# Minibinder against the Pseudothermotoga thiamine-binding domain protein: design steps

The target is a thiamine-binding protein domain-containing protein from Pseudothermotoga; the sequence shown may be one domain of it.

Target sequence: MEKTELSCQMSFYPLGTERIDETVNEVLKIIESSGLKHQINHMSTTLWGRPSQIAQLIERIITSMDQTRFVLQITISNHCGCTFGGWGDGDIIQNAS

Starting binder sequence: GTSTLTPEITGRISPAKVGLFFRDAFQFAISVLSPDAPPDITIHLERERNELIIRAEIIVRDGDRGERRVRIEIRFRRDERNGRDRLRIRMIID

Co-folded model of the target and the binder:
């Protein structure tokens, strides 16, 4: 199981702030620094990682965003057959180690 | 059968420790379920000024034995007036 890469949909909602973009960018920097493959969407971020890597990312978000009111929703689904590797303008696929 | 683990910690608790407790609980849940195929997982985290609530559910569907799951709830509360923090971790293993 630990060797299996999981597809993770992450949605982050700042609460009680007018600095929404700045707060979202803080979370995005944490995701980017994780080295995990990810794709930033309009309302969410999709990322791929092994269970331990995803757990570590969540730990870092909890630790780093400790002064921010927010809701974070994370869904990991095992449905395969999505055409993630499909080609399209604006798609960003980072090869994470 | 259903198993429940409910440790509670009081005193000064750093926010970094809450993150570590979630990571460890999550990894323990995966270990206990020992899934052969990727599980379905939901995690909901809500941070307020003096409170952090984390709820996670990990579901494995085994055709011979049906559905197996672990639910994790972490409640962290800070009392700013007296500096006393409380952390409760509840894990329900089905």
């Amino acid at each position: 199981m630990e060797k299996t890469e999981l597809s993770c949909q992450m949605s982050f909602y700042p609460l009680g702030t007018e600095r929404i973009d700045e707060t979202v960018n803080e979370v995005l920097k944490i995701i980017e620094s994780s080295g995990l493959k990810h794709q930033i969407n309009h309302m969410s971020t999709t990322l791929w990682g092994r269970p331990s890597q995803i757990a570590q990312l969540i730990e870092r978000i909890i630790t780093s965003m400790d002064q921010t009111r927010f809701v974070l929703q994370i869904t990991i689904s095992n449905h395969c057959g999505c055409t993630f590797g499909g080609w399209g303008d604006g798609d960003i696929i980072q090869n994470a180690s | 059968g259903t198993s429940t683990l409910t440790p509670e910690i009081t005193g000064r608790i750093s926010p970094a420790k809450v993150g570590l407790f979630f990571r460890d609980a999550f990894q323990f849940a995966i270990s206990v379920l020992s899934p052969d195929a990727p599980p379905d997982i939901t995690i909901h985290l809500e941070r307020e000024r003096n409170e952090l609530i984390i709820r996670a559910e990990i579901i494995v569907r085994d055709g011979d034995r049906g559905e197996r799951r672990v639910r994790i709830e972490i409640r962290f509360r800070r009392d700013e007036r007296n500096g006393r923090d409380r952390l409760r971790i509840r894990m329900i293993i089905d």

Both the structures and the effects described here were computed with a structure prediction model, not measured, and may not reflect real binding.

1. Step 1 made F22L/D40E/I43L on the starting design, which served as the first template. The trio was predicted to be damaging and ranked far worse, so none of it was carried forward. F22, on binder helix 1, had rested against target I58 and I62; L22 kept only I58. On strand 2, L43 still paired with target I74 through the backbone and touched its side chain, while E40 stayed at the margin near I76. Leucine is smaller than phenylalanine and has no ring, which may have weakened the helix contact, but the three changes were not separated.

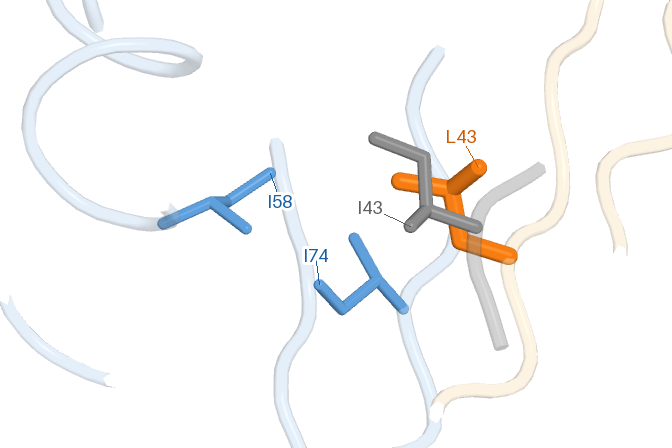
Close-up of the binder change I43L, old side chain gray and new one orange, with target residues I58 and I74 in blue. Here and below, any dashes link polar atoms that lie close in one sampled model; the discussion ignores those that don't recur across predictions.

2. Step 2 tried R23Q/Q27E/E46R on the same template. It was expected to reduce affinity severely, and the template stayed as it was. On helix 1, R23 had lain against target A55 and E59 and formed a salt bridge with E59, while Q27 had only grazed S52 and A55. On strand 2, E46 had lightly touched F70 and V71. The model could not place the new version reliably, so its contacts cannot be read. One likely factor is that glutamine, being uncharged, could not replace the arginine's salt bridge; the share of each change is unknown.

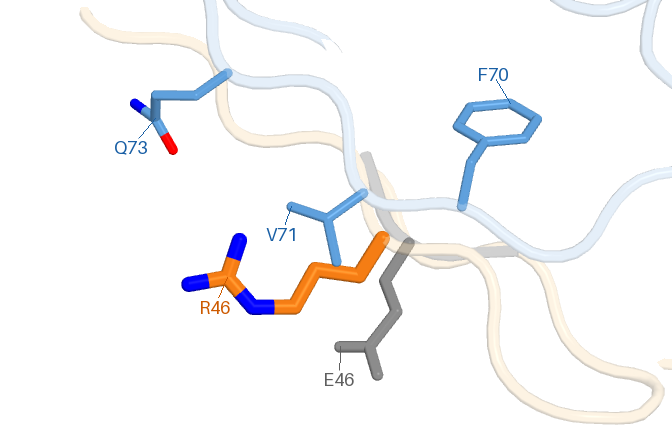
Close-up of the binder change E46R, with the variant laid onto the earlier design's pose, near target residues F70, V71 and Q73.

3. Step 3 combined P39L/V60A. The pair ranked better than the starting design and became the new template. P39, at the start of strand 2, had touched target M1. L39 instead formed backbone hydrogen bonds with target N78 and packed against it. Next to it, P38 gave up its own backbone hydrogen bond to N78 and moved from L6 to H79. Proline fits poorly into strand pairing, so leucine probably let the strand's edge engage the target better. Position 60, on strand 3, had no steady target contact before or after, though its effect was not tested alone.

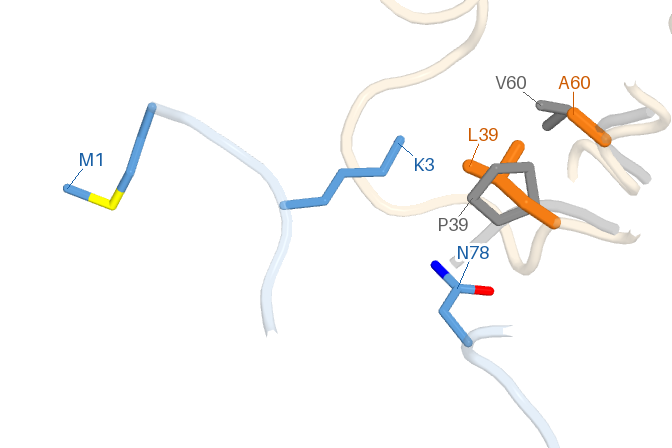
Close-up of the binder changes P39L and V60A, with target residues M1, K3 and N78.

4. Step 4 put A16N/R61L on the template that now carried L39 and A60. The changes were predicted to be tolerated, with about the same rank, and were not kept. N16, on helix 1, settled against target T63, which A16 had only brushed. Position 61, on strand 3, had no steady target contact with either residue. Elsewhere, the salt bridge between binder R23 and target E59 was lost, while the R47 side chain gained a hydrogen bond to the backbone of target M65. The small gain at N16 may have been offset by the lost charge pairing.

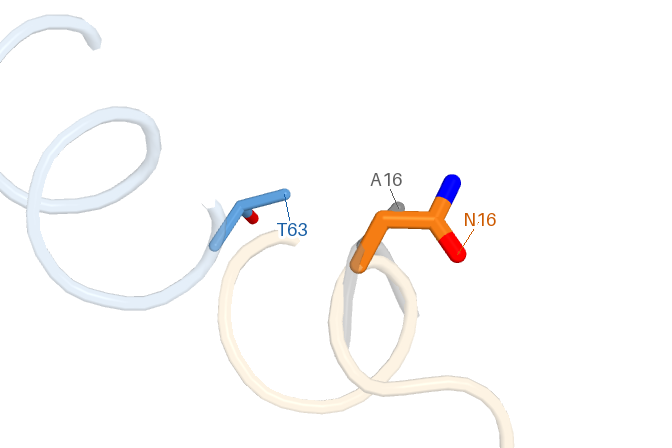
Close-up of the binder change A16N, with target residue T63.

5. Step 5 tested L39V/R61E. This pair was predicted to be harmless but no improvement, so L39 and R61 stayed in the template. V39 kept a backbone hydrogen bond to target N78 but lost the fuller strand pairing and the side-chain packing there. P38 also let go of target H79, and R23 again lost its salt bridge with E59, while A37 gained a backbone hydrogen bond to K3. Valine is hydrophobic like leucine but shorter, which may explain the reduced packing. As in step 4, a new side chain at position 61 met nothing steady on the target.

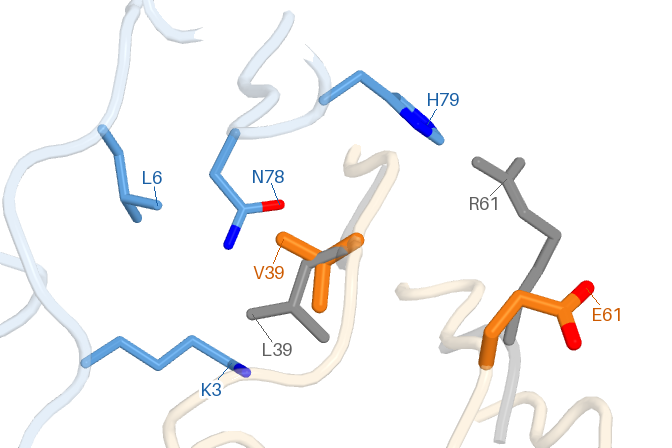
Close-up of the binder changes L39V and R61E, with target residues K3, L6, N78 and H79.

6. Step 6 brought in F22Y/I41A. The result ranked worse, and the template was unchanged. Y22 still rested against target I58 and I62, as F22 had. In the middle of strand 2, A41 kept both the backbone pairing with target I76 and some contact with its side chain. Alanine is much smaller than isoleucine, so it probably buried less hydrophobic surface against I76. Binder E46 also lost its packing on target V71. New hydrogen bonds from D40 to S77 and from the R47 side chain to the backbone of D66 did not make up the difference.

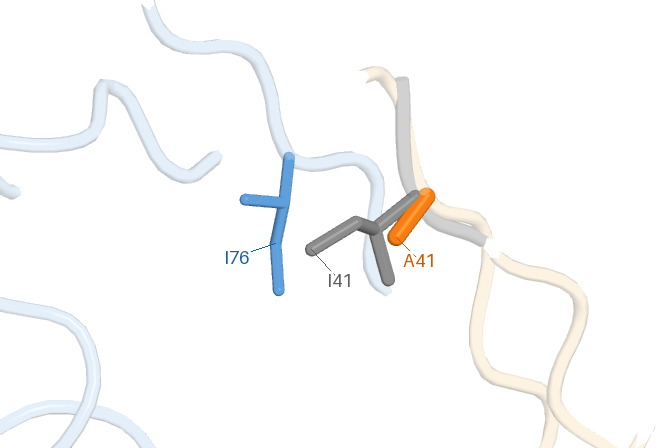
Close-up of the binder change I41A, with target residue I76.

7. Step 7 paired I30Y with L39D. Together they were expected to reduce affinity, and neither was carried forward. Y30, near the end of helix 1, packed against target P51, which I30 had only grazed. At the edge of strand 2, however, D39 lost the backbone hydrogen bonds and the packing that L39 had made with target N78, keeping only light touches on I76, S77 and N78. A short, charged aspartate is a poor substitute for a hydrophobic side chain, which probably hurt here. Any benefit from the tyrosine did not show in the combined result.

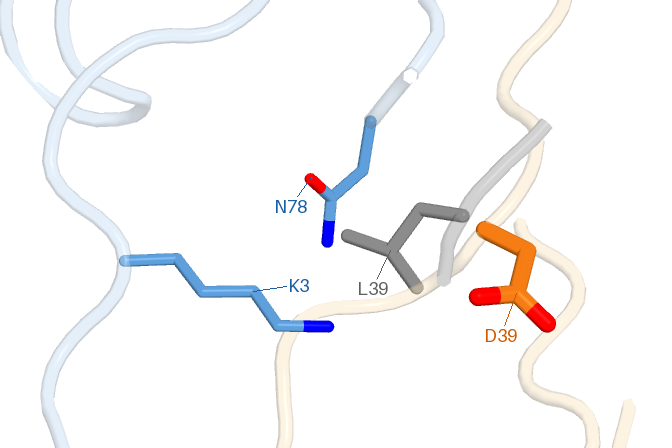
Close-up of the binder change L39D, with target residues K3 and N78.

8. Step 8 changed G19K/A37E/L39M. The set was predicted to be strongly harmful, and the template stayed the same. The local contacts looked sound: M39 kept L39's hydrogen bonds and packing with target N78, E37 gained a backbone hydrogen bond to N78, and K19 on helix 1 lay against target E59, its opposite in charge. Yet P15 lost D66, L20 lost E59 and R23 lost A55. Replacing glycine with a long lysine may have disturbed how the helix sat, but the contacts do not fully explain so large a drop.

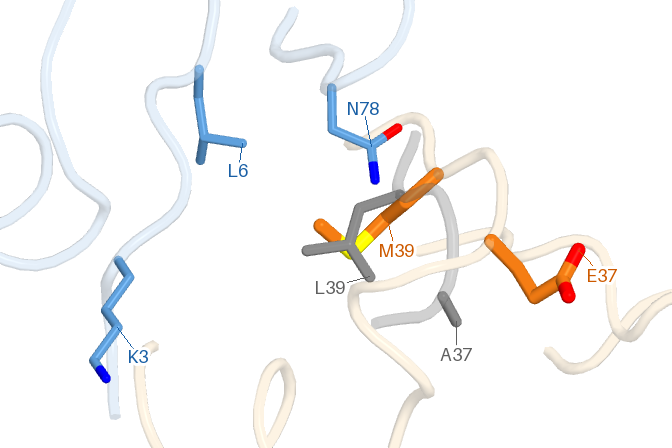
Close-up of the binder changes L39M and A37E, with target residues K3, L6 and N78.

9. Step 9 introduced L20Q/P35Q/R47Q. The trio ranked better, and all three changes entered the template. On helix 1, Q20 only brushed target E59, where L20 had packed. In the loop before strand 2, Q35 formed a backbone hydrogen bond to target K3. On strand 2, Q47 kept its backbone pairing with F70, and its side chain formed hydrogen bonds to the backbone of M65, D66 and T68. Glutamine is polar and uncharged, which may suit this stretch of exposed backbone. V18 also gained packing on I62. The three changes were not tested separately, so the gain belongs to the set.

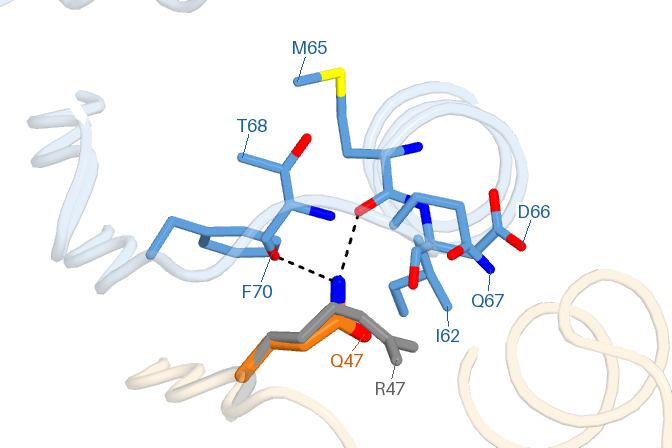
Close-up of the binder change R47Q, with target residues I62, M65, D66, Q67, T68 and F70.

10. Step 10 applied R23F/I30V/L45K to this newer template. It was predicted to bind far worse, and nothing was kept. R23 had held its salt bridge with target E59, I30 had packed on P51, and L45 on strand 2 had sat against I62 and L72 while pairing with L72 through the backbone. With the changes, the model gave no dependable placement. Lysine would put a charge among hydrophobic target residues, and phenylalanine cannot form the salt bridge, so either may have contributed. The milder I30V cannot be judged from this set.

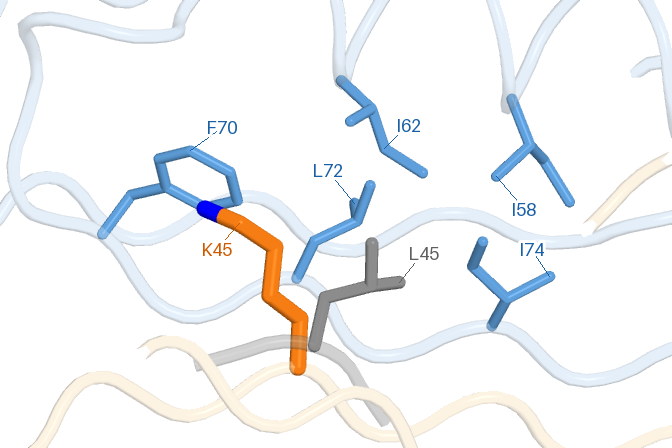
Close-up of the binder change L45K, with the variant laid onto the earlier design's pose, near target residues I58, I62, F70, L72 and I74.

11. Step 11 tried K17L/L45I/E46R. The set was predicted to be tolerated, ranking about level with the template, which was retained. I45 kept the backbone pairing with target L72 and the packing on I62 and L72, and also reached F70. R46 still lay against V71 but now sat near R69, which has the same charge. K17, on helix 1, had no steady target contact, and neither did L17. Isoleucine is as hydrophobic and nearly as large as leucine, a likely reason the strand contact held.

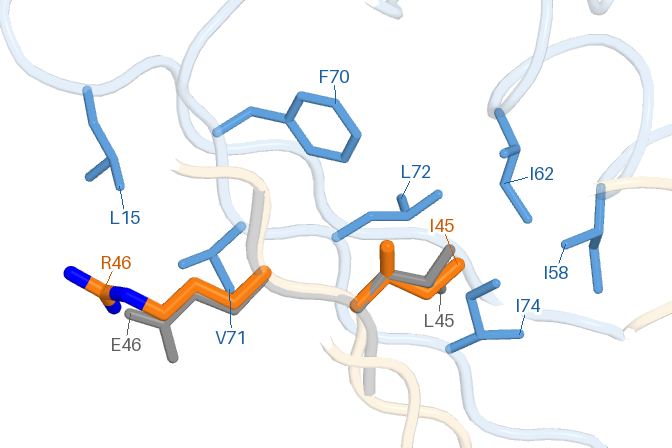
Close-up of the binder changes L45I and E46R, with target residues L15, I58, I62, F70, V71, L72 and I74.

12. Step 12 made Q20V/D40E/E48K. No real change in predicted affinity followed, and the template stood. V20 brushed target E59 much as Q20 had, and E40 remained a marginal neighbor of I76. The clearest difference was at the end of strand 2, where E48 had formed a salt bridge with target R69. K48 carries the same charge as R69 and only grazed it. Binder Q27 gained packing on S52 and A55, which may have balanced that loss. D40E had also been part of the much poorer set in step 1, so it was probably not the main problem there.

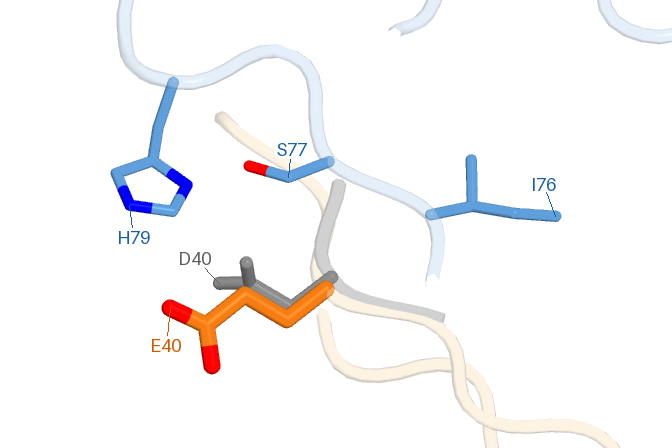
Close-up of the binder change D40E, with target residues I76, S77 and H79.

13. Step 13 changed two neighboring inward positions of strand 2, I41M/I43N. The pair was predicted to be severely damaging, and the template kept both isoleucines. I41 had paired with target I76 and I43 with target I74, each through its backbone as well as its side chain. No trustworthy pose came back for the new version. Asparagine is polar and would fit poorly against I74, a plausible cause, though the part played by the methionine cannot be separated from it.

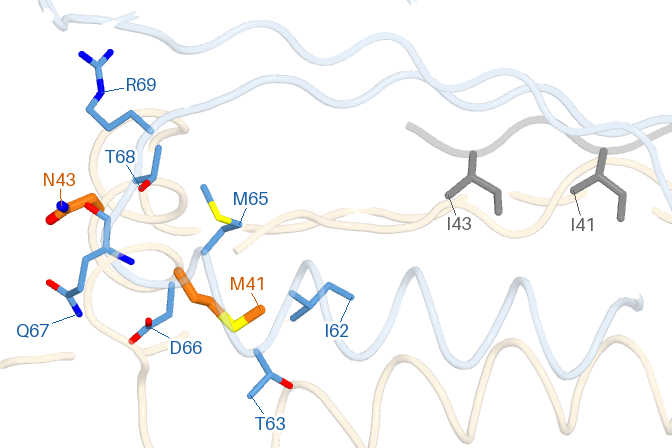
Close-up of the binder changes I43N and I41M, with the variant laid onto the earlier design's pose, near target residues I62, T63, M65, D66, Q67, T68 and R69.

14. Step 14 tested H44T/E46R. The two changes ranked about the same as the template and were not adopted. H44, on strand 2, had formed a hydrogen bond to target Q73; T44 only skimmed V71, L72 and Q73. R46 kept the packing on V71 that E46 had made. Farther away, Q35 lost its backbone hydrogen bond to K3, and L39 lost its packing there. Threonine is smaller than histidine, which may be why it reached less of the target. The contacts do not show what offset these losses.

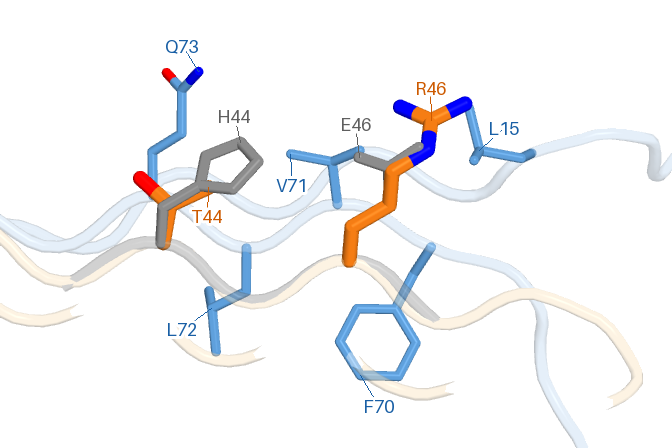
Close-up of the binder changes H44T and E46R, with target residues L15, F70, V71, L72 and Q73.

15. Step 15 placed F26K/L45N on the template. It was expected to reduce affinity greatly, and neither change was kept. F26, on helix 1, had packed against target A55, and L45 had lain against I62 and L72. The model again found no reliable placement. Both changes swapped a hydrophobic side chain for a polar or charged one at a hydrophobic contact, which probably weakened the interface. Which of the two mattered more remains unknown.

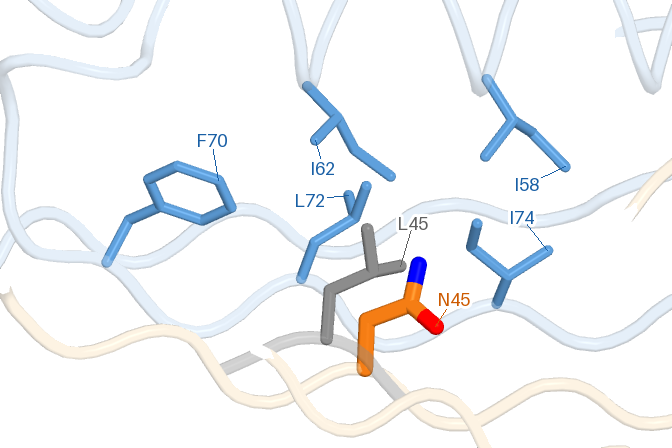
Close-up of the binder change L45N, with target residues I58, I62, F70, L72 and I74.

16. Step 16 repeated L45I/E46R without the K17 change of step 11. The pair was again predicted to be harmless, with no clear gain, and the template remained in place. I45 reached target I62, F70 and L72 and kept its pairing with L72, while R46 packed on V71 despite the nearby like charge of R69. V18 and F22 lost their contacts with I62, but L39 packed on N78 and A37 gained a backbone hydrogen bond to it. These shifts may have roughly cancelled out.

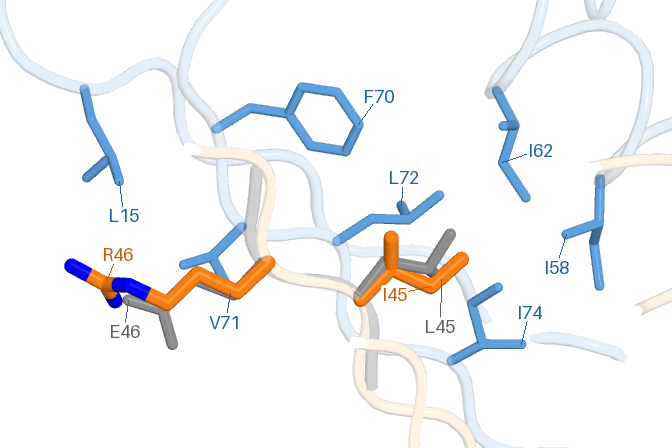
Close-up of the binder changes L45I and E46R, with target residues L15, I58, I62, F70, V71, L72 and I74.

The best-ranked design overall was the template set in step 9, which differed from the starting design by L20Q/P35Q/P39L/R47Q/V60A.

Final binder sequence: GTSTLTPEITGRISPAKVGQFFRDAFQFAISVLSQDAPLDITIHLEQERNELIIRAEIIARDGDRGERRVRIEIRFRRDERNGRDRLRIRMIID

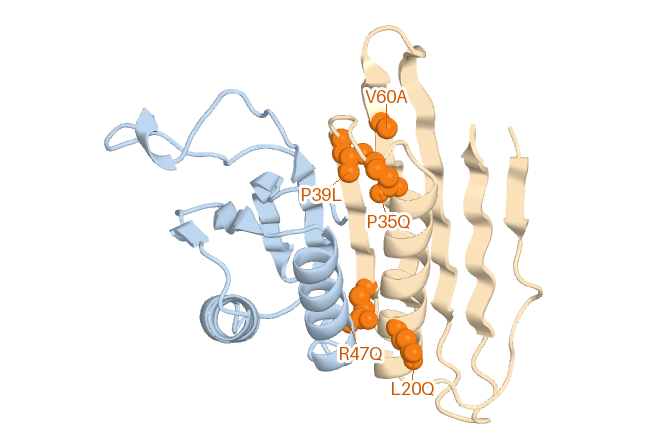
The whole final complex, with the target in pale blue, the binder in pale orange and the side chains that differ from the start as orange spheres.

**What this target wants from a binder**

The predictions favored a binder strand that pairs with target residues 70 to 78, backed by a helix lying against target residues 51 to 62. On the strand, positions 41, 43 and 45 needed hydrophobic side chains facing I76, I74, and I62 with L72. Isoleucine was tolerated at 45, whereas the sets with lysine or asparagine there fell far behind. Shrinking 41 to alanine also came with a loss, as did both sets that altered 43. At 39, leucine appeared to suit the strand's edge better than proline; valine was tolerated, and aspartate came with a worse result.

At 47, glutamine was part of a helpful set and could bond to the target's exposed backbone. On the helix, F22 and F26 appeared worth keeping as aromatic contacts, and R23 as a partner for E59, since every set that replaced one of them ranked worse. That evidence is shared with other changes, and the R23 salt bridge itself was lost twice without a clear penalty.

Positions 44, 46 and 48 were more forgiving, although E46R also appeared in one very poor set. Position 61 made no steady contact and tolerated both changes tried. Above all, the predictions advised against placing polar or charged side chains where the strand meets the target's hydrophobic residues.